# An Antibody Fv on a Helix-Turn-Helix Protein: A Case Study in Interface Design

The target is a helix-turn-helix protein from Pseudonocardiaceae, possibly one domain of a longer chain. Proteins of this class commonly bind DNA.

Target: MSQNLDEFAGNSAADADQARIDAEDCGRLIEVARTEKGWSRTHLAETAGVPETEVIAFEEGRTSPVEPMLSTLLQAMGHI

The binder is an antibody Fv, a VH paired with a VL.

Starting design: VH: EVQLQQSGPELEKPGASVKISCKASGYTFTNYAMNWVKQSNGKSLEWIGNIDPGTGKTSYNQKFKGRATLTVDKSSSTAYMQLKSLTSEDSAVYYCARDGNFLNFLVYWGQGTTLTVSS VL: DIQMTQSPASLSASVGETVTITCRASKNILFLLAWYQQKQGKSPQLLVYNADKLEEGVPSRFSGSGSGTQFSLKINSLQPEDFGSYYCQHYLSSPWTFGGGTKLEIK

The predicted pose of the binder on its target:
Amino acid sequence: MSQNLDEFAGNSAADADQARIDAEDCGRLIEVARTEKGWSRTHLAETAGVPETEVIAFEEGRTSPVEPMLSTLLQAMGHI
Amino acid sequence: EVQLQQSGPELEKPGASVKISCKASGYTFTNYAMNWVKQSNGKSLEWIGNIDPGTGKTSYNQKFKGRATLTVDKSSSTAYMQLKSLTSEDSAVYYCARDGNFLNFLVYWGQGTTLTVSS
Amino acid sequence: DIQMTQSPASLSASVGETVTITCRASKNILFLLAWYQQKQGKSPQLLVYNADKLEEGVPSRFSGSGSGTQFSLKINSLQPEDFGSYYCQHYLSSPWTFGGGTKLEIK
Repeated sequence: MSQNLDEFAGNSAADADQARIDAEDCGRLIEVARTEKGWSRTHLAETAGVPETEVIAFEEGRTSPVEPMLSTLLQAMGHI
Repeated sequence: EVQLQQSGPELEKPGASVKISCKASGYTFTNYAMNWVKQSNGKSLEWIGNIDPGTGKTSYNQKFKGRATLTVDKSSSTAYMQLKSLTSEDSAVYYCARDGNFLNFLVYWGQGTTLTVSS
Repeated sequence: DIQMTQSPASLSASVGETVTITCRASKNILFLLAWYQQKQGKSPQLLVYNADKLEEGVPSRFSGSGSGTQFSLKINSLQPEDFGSYYCQHYLSSPWTFGGGTKLEIK
């Protein structure tokens, strides 16, 4: 295995790890907020006006936590 | 490794303006919002606002909007906070603080800059 | 704005004691709460984020708990270096307000 994992500016291994952690934290936040209200993922998606597949991906930490998705979901639930 | 180095103490007269700098090192500057916090009387903490260094987008506590201006210089990894129309109530310690990438808890703090406003 | 009410405002305790500091939010902030420690003459330092997660390097005698509107920071077996001021802060929506602080002093 060659030494080929030099860091790029803005694309270090530490930055990639942080992005994954952020996605997991934001996904957990939405799951906690939704389940606290007793809402299904379907109900959240309908209320927020987004596809259910996007809610599922977001909650599972598979989507980059780029705004406006986090705010949209929280607003639909009345948390902000 | 992460360091936020602030500019030195400021002494100003009422009505003046001041600009405080915060030089960041040890991380990718454009990946994290830079926040500014005022501490009055060694006690009360108030969030002033933040700036996204990648886009220049700012958000302000309404209490400081119109008087505080946040800017960045990406080439030097430096954030700035300008306060204008100073009064004695602006005498405080001002901190810069970097948040987490997406959630806004304040992970790293500068050493603070003391501003004294007196006639 | 979301108000953060922190109590007590000051607290005296001896080394080896266990103390608890509380923070109440004026509305549901989910788990979006952090705790900071500020030693005399120093800047604040992050202790706990997301209500109950310890920041890297923070001793395990610190623990955070709570969700919604009621939160606590517990310090087991106080050490000399734990004396100082403690602040909570929410980060649900702007502005991100702080509690009024708790000064922890040597009895």

Residues are numbered sequentially along each chain, not by an antibody scheme. Every structure and every binding outcome here is computed by structure prediction; none has been measured.

In the starting model, the VH reaches the target mainly through CDR-H3. Phe102 lies against Asp22, Cys26, Pro65, Val66 and Leu70 of the target, Leu103 touches Asp25 and Cys26, and Asn101 meets Asp22. In CDR-H1, Thr28 hydrogen-bonds to Asp15 and Tyr32 rests on Gln18.

The VL contributes a largely nonpolar CDR-L1. Leu30 sits among the target's Leu29, Ala33 and His79, Phe31 covers Arg28, Leu29 and Val32, and Leu32 adds to the cover on Leu29. Around them, Lys27 hydrogen-bonds to the backbone of His79 and Asn28 to Glu36. Leu92 in CDR-L3 contacts Ile80. One feature looks awkward: VL Lys53 lies near Arg28, a residue of like charge.

## VH Asn101 to Pro

The first step places proline in CDR-H3, and the mutation is computed to be unfavorable. Asn101 lies against the target's Asp22, and Pro101 still does, although the modelled pose shifts. Proline lacks asparagine's polar side chain, which may matter beside an acidic residue. The starting design remains the best design so far.

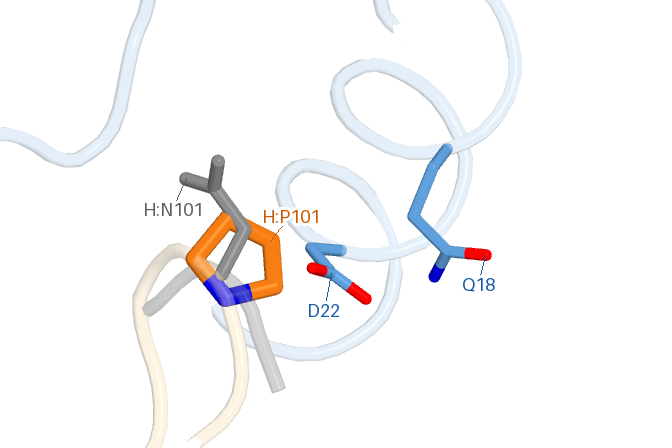
VH Asn101 to Pro, with the old side chain in gray, the new one in orange and the target's Gln18 and Asp22 in blue. These views use one predicted model apiece and draw its polar contacts as dashes; a bond that most other predictions lack is treated as absent in the text.

## VL Ser93 to Thr

This CDR-L3 mutation comes out ahead in the prediction. Ser93 only grazes the target's Ile80, whereas Thr93 rests firmly against it. The extra methyl group plausibly suits a nonpolar neighbor. The pose shifts too, and VH Phe102 gives up its contact with Pro65. Thr93 is carried forward in the best design so far.

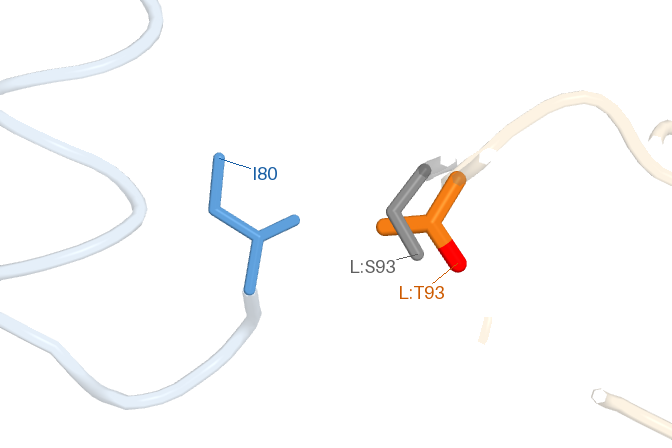
VL Ser93 to Thr beside the target's Ile80.

## VL Lys27 to Thr with VL Thr93 to Trp

Together these two mutations bring a large predicted loss. In the best design so far, Lys27 hydrogen-bonds to the backbone of the target's His79 and Thr93 lies on Ile80. With both changed, the model offers no reliable placement for either new side chain. Threonine is shorter and uncharged, and tryptophan is much bulkier than threonine, so either could be at fault; the pair cannot say which. Neither mutation is kept.

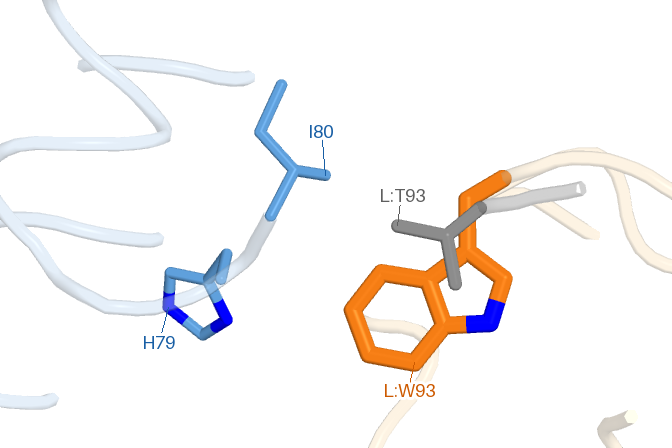
VL Thr93 to Trp, drawn with the target's His79 and Ile80.

## VH Asn101 to Asp with VL Leu30 to Met

Predicted binding is strongly reduced by this pair. Asn101 touches the target's Gln18 and Asp22, while Leu30 sits among Leu29, Ala33 and His79. Neither replacement is placed with confidence. Asp101 would bring negative charge toward the acidic Asp22, a likely handicap, but the methionine changes at the same time and its share is unknown. Both positions revert.

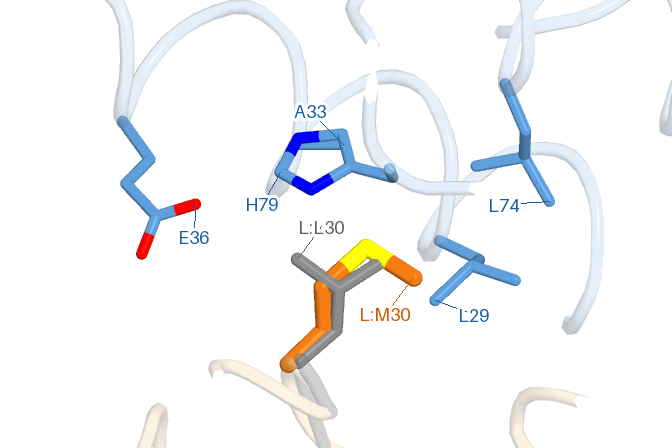
VL Leu30 to Met, laid onto the earlier design's pose, near the target's Leu29, Ala33, Glu36, Leu74 and His79.

## VH Tyr32 to Asn with VL Leu32 to Pro

The pair comes out behind in the prediction. Tyr32 has only a light touch on the target's Gln18, and the smaller Asn32 holds no steady contact at all. Pro32 stays on Leu29, as Leu32 does. The pose shifts, however, and VH Phe102 trades Cys26, Glu67 and Leu70 for Pro65. The loss cannot be assigned to one mutation, and the best design so far stands.

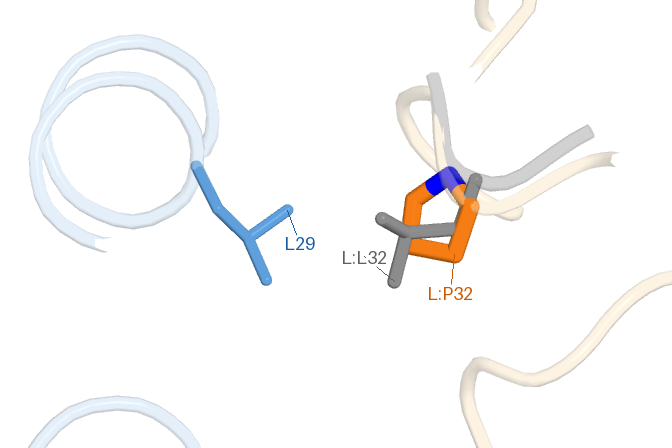
VL Leu32 to Pro against the target's Leu29.

## VH Tyr32 to Val with VL Leu32 to Phe

Here the same two positions change again, with a large predicted loss. The starting contacts are as before: a slight one from Tyr32 to Gln18, a fuller one from Leu32 to Leu29. Neither Val32 nor Phe32 receives a dependable position in the model. Phenylalanine is larger than leucine and may be hard to accommodate, though the valine clouds that reading. Neither is retained.

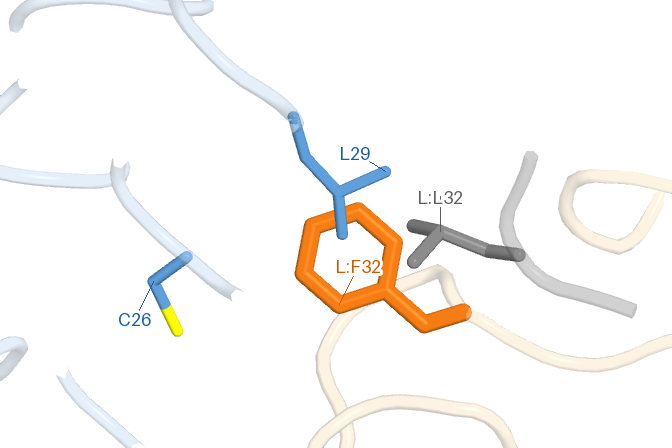
VL Leu32 to Phe, shown with the target's Cys26 and Leu29.

## VH Phe102 to Leu

This single mutation at the heart of CDR-H3 is computed to be unfavorable. Phe102 contacts Asp22, Cys26, Val66, Glu67 and Leu70, and its backbone hydrogen-bonds to Asp22. Leu102 keeps only Cys26 and adds Pro65. Elsewhere, VL Asp52 forms a salt bridge with the target's Arg28, but VL Lys27 loses its bond to the His79 backbone. Leucine, smaller and not aromatic, probably covers this surface less well. Phe102 stays.

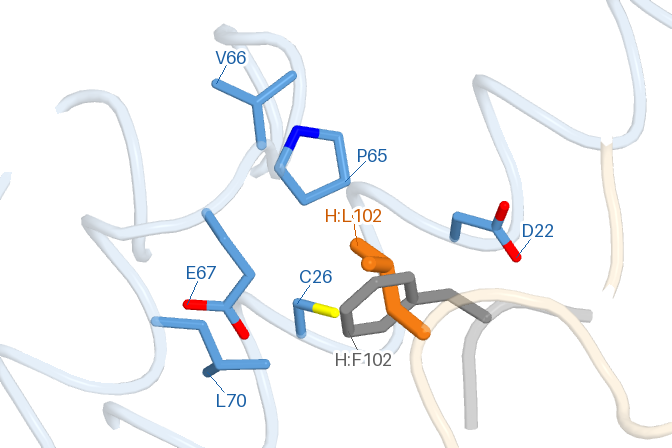
VH Phe102 to Leu among the target's Asp22, Cys26, Pro65, Val66, Glu67 and Leu70.

## VL Leu32 to Ile

A change between two side chains of equal size and similar greasiness brings a large predicted loss. Leu32 rests on the target's Leu29; Ile32 has no trustworthy placement. Since nothing else is altered, the result belongs to this mutation. Isoleucine differs in where it branches, so shape may matter here more than hydrophobicity. The leucine is restored.

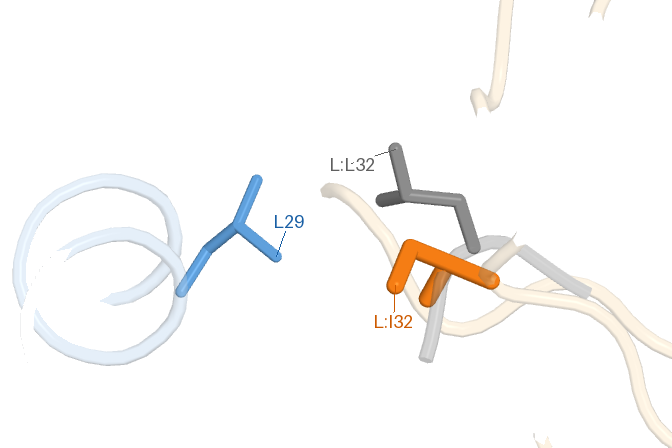
VL Leu32 to Ile beside the target's Leu29.

## VL Phe31 to Tyr

Adding one hydroxyl group leaves predicted binding much reduced. Phe31 covers the target's Arg28, Leu29 and Val32. Tyr31 covers the same three, and its side chain gains a hydrogen bond to the backbone of Leu29. Yet the pose shifts, and VH Phe102 loses Val66 and Glu67. Perhaps a polar group is costly in this mostly nonpolar spot, new bond or not. Phe31 is kept.

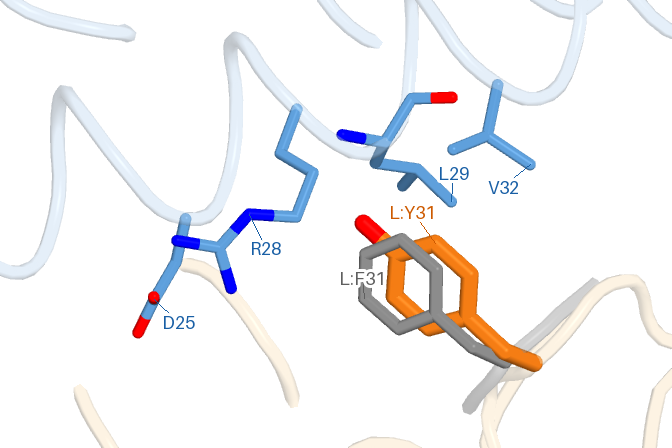
VL Phe31 to Tyr over the target's Asp25, Arg28, Leu29 and Val32.

## VL Asn50 to Ser

This CDR-L2 mutation falls far behind in the prediction. Asn50 makes marginal contact with the target's Asp25, and Ser50 makes equally marginal contact with Asp25 and Arg28. The larger changes are in the VH: Phe102 leaves Cys26, Glu67 and Leu70 for Pro65, while Leu103 gains Asp25 and Cys26. These contacts do not explain so large a loss. The best design so far keeps Asn50.

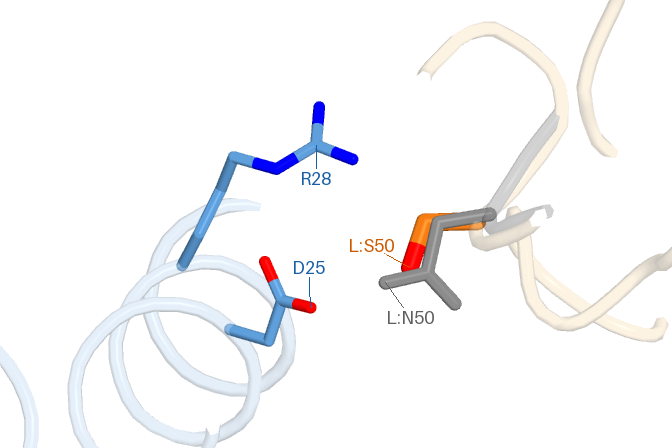
VL Asn50 to Ser near the target's Asp25 and Arg28.

## VH Gly100 to Leu with VH Phe102 to Pro

Two CDR-H3 mutations together are computed to be highly unfavorable. Gly100 merely brushes the target's Gln18, whereas Phe102 has its broad set of contacts and its backbone hydrogen bond to Asp22. Neither Leu100 nor Pro102 is modelled with confidence. Proline removes the aromatic ring, which probably hurts, but the bulk added at position 100 could contribute as well. Both are dropped.

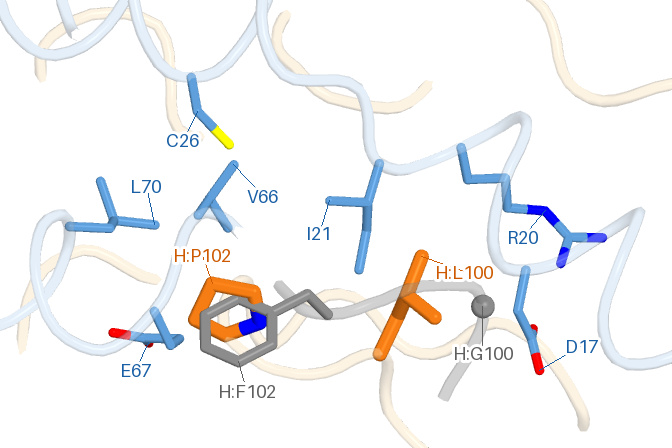
VH Gly100 to Leu and Phe102 to Pro, with the target's Asp17, Arg20, Ile21, Cys26, Val66, Glu67 and Leu70.

## VH Leu103 to Ile

Another leucine-to-isoleucine exchange, this time in CDR-H3, gives a large predicted loss. In the best design so far, Leu103 has just a faint contact with the target's Asp25, and Ile103 has no reliable position. So slight a contact does not account for the size of the effect. Leu103 remains.

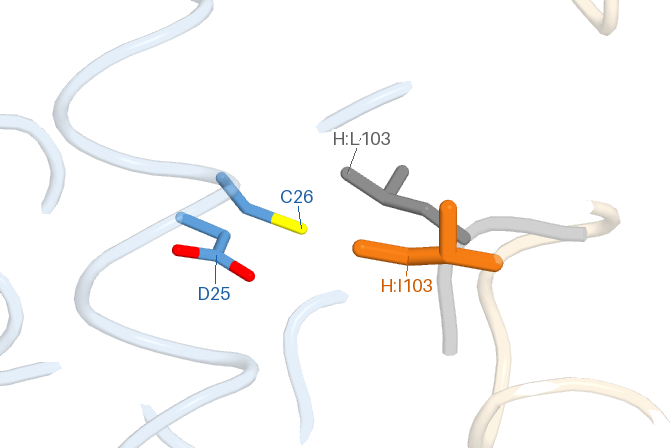
VH Leu103 to Ile, laid onto the earlier design's pose, by the target's Asp25 and Cys26.

## VL Leu30 to Ile with VL Ser94 to Pro

Predicted binding is improved by this pair. Leu30 contacts the target's Leu29, Ala33 and His79; Ile30 holds all three and adds Val32, a good match of nonpolar surfaces. Position 94 has no steady target contact before or after, so any help from Pro94 would be indirect, and the two contributions remain unseparated. VH Phe102 again exchanges Cys26, Glu67 and Leu70 for Pro65, and Leu103 gains Cys26. Much the same shift accompanies the loss with VL Ser50, so it is not decisive by itself. Ile30 and Pro94 join Thr93 in the best design so far.

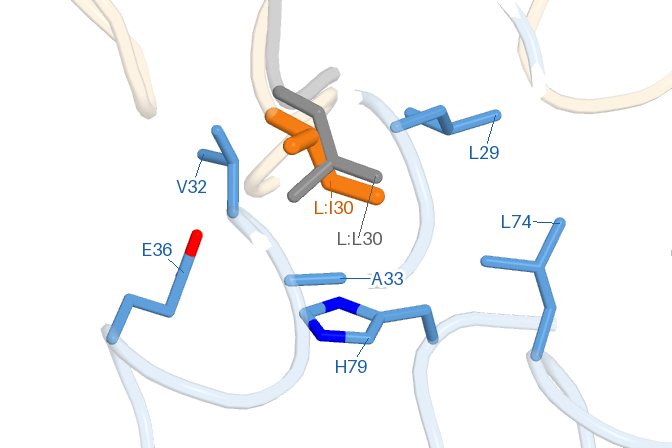
VL Leu30 to Ile among the target's Leu29, Val32, Ala33, Glu36, Leu74 and His79.

## VH Tyr32 to His with VL Phe31 to Lys

This pair comes out far behind in the prediction. Tyr32 brushes the target's Gln18, and His32 has no lasting contact. Phe31 covers Arg28, Leu29 and Val32; Lys31 keeps only Val32 and puts its positive charge near that of Arg28, a probable source of repulsion. VH Asn101 gains contact and a hydrogen bond with Asp22, but VL Lys27 loses the His79 backbone. Neither mutation goes forward.

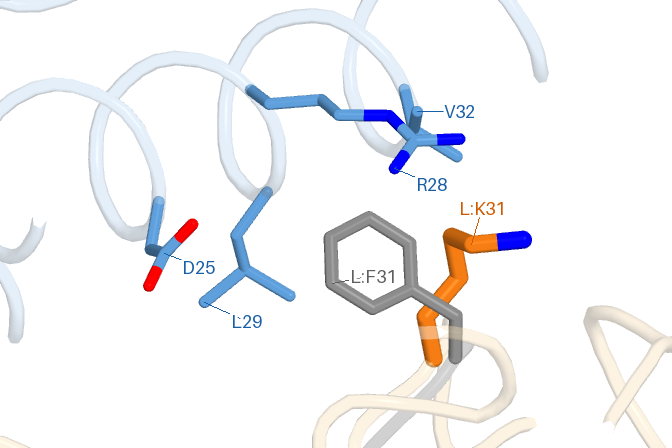
VL Phe31 to Lys near the target's Asp25, Arg28, Leu29 and Val32.

## VH Phe102 to Lys

Exchanging the aromatic ring for a charged chain causes a large predicted loss. Phe102 now lies against the target's Asp22, Pro65 and Val66, and Lys102 finds no dependable place there. The acidic Asp22 might seem to invite a positive charge, but the lost nonpolar cover probably weighs more. Phe102 is retained.

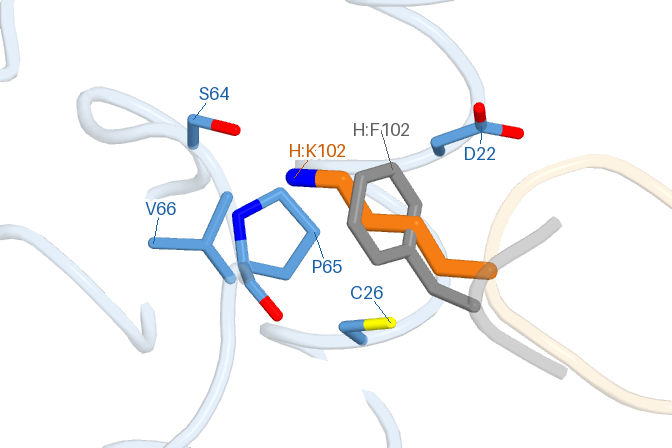
VH Phe102 to Lys, laid onto the earlier design's pose, with the target's Asp22, Cys26, Ser64, Pro65 and Val66.

## VH Phe102 to Pro

Tested alone, this mutation is again highly unfavorable by computation. Pro102 keeps the target's Asp22 and Pro65 and gains Cys26, but leaves Val66. VL Lys27 also loses its hydrogen bond to the His79 backbone. The small, non-aromatic proline is likely a poor substitute for phenylalanine, and here no partner mutation shares the blame. The best design so far does not change.

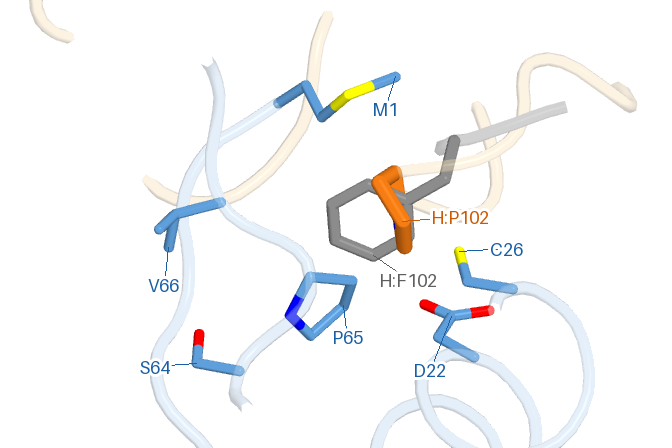
VH Phe102 to Pro, drawn with the target's Met1, Asp22, Cys26, Ser64, Pro65 and Val66.

## VH Asn101 to Arg with VH Phe102 to Trp

The two larger side chains bring a predicted loss. Asn101 only skims the target's Asp22, while Arg101 moves onto Phe8. Trp102 keeps Phe102's contacts with Asp22, Pro65 and Val66 and adds Phe8 and Cys26. More contact at the VH does not pay here; the hydrogen bond from VL Lys27 to the His79 backbone disappears, which may be part of the cost. Neither mutation is adopted.

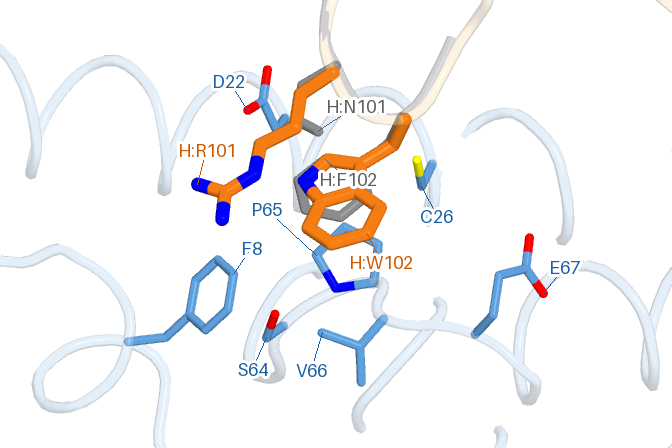
VH Asn101 to Arg and Phe102 to Trp around the target's Phe8, Asp22, Cys26, Ser64, Pro65, Val66 and Glu67.

## The Final Design

The overall best design carries three mutations, all in the VL: Leu30 to Ile, Ser93 to Thr and Ser94 to Pro. Its predicted binding is far better than that of the starting design, and its modelled interface is held with moderate confidence.

Final design: VH: EVQLQQSGPELEKPGASVKISCKASGYTFTNYAMNWVKQSNGKSLEWIGNIDPGTGKTSYNQKFKGRATLTVDKSSSTAYMQLKSLTSEDSAVYYCARDGNFLNFLVYWGQGTTLTVSS VL: DIQMTQSPASLSASVGETVTITCRASKNIIFLLAWYQQKQGKSPQLLVYNADKLEEGVPSRFSGSGSGTQFSLKINSLQPEDFGSYYCQHYLTPPWTFGGGTKLEIK

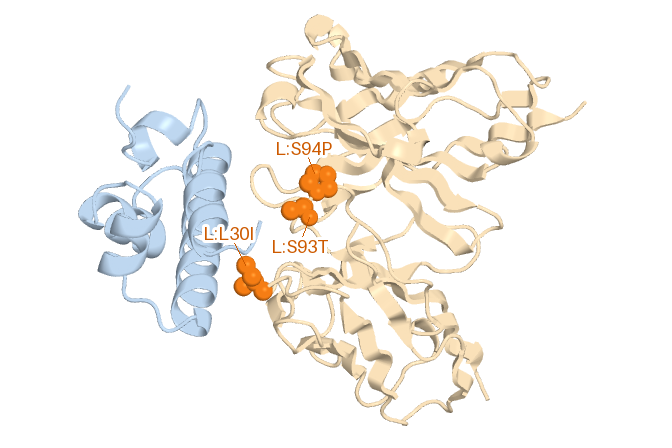
The whole final complex, with the target in pale blue, the binder in pale orange and the side chains that differ from the start as orange spheres.

## What This Target Wants from a Binder

The predictions favor a nonpolar VL surface over the target's Leu29, Val32 and Ala33. Position 31 calls for phenylalanine: tyrosine alone fares far worse, and so does lysine, though alongside a VH change. Position 32 favors leucine, with isoleucine alone enough to cause a large loss. At position 30, isoleucine looks suitable, but it was tested only with Pro94.

Near the target's end, threonine at VL 93 suits Ile80, while tryptophan fails in company with the loss of Lys27. That lysine's bond to the His79 backbone is worth preserving, since it is missing from several weaker models, though no mutation isolates its value.

On the VH, position 102 wants phenylalanine against Asp22, Pro65 and Val66. Leucine, proline and lysine each lose on their own, and tryptophan loses alongside Arg101. Leucine is favored at 103, and asparagine at 101 over proline, with aspartate and arginine less clearly judged because each had a partner. Changes at Tyr32 always came paired, so its role stays open. VL Asn50 is best left alone, for reasons the contacts do not show.

The broader predicted lesson is to fit nonpolar side chains closely to the helices, to avoid placing positive charge by Arg28, and not to take added contacts or a new hydrogen bond as proof of a better interface.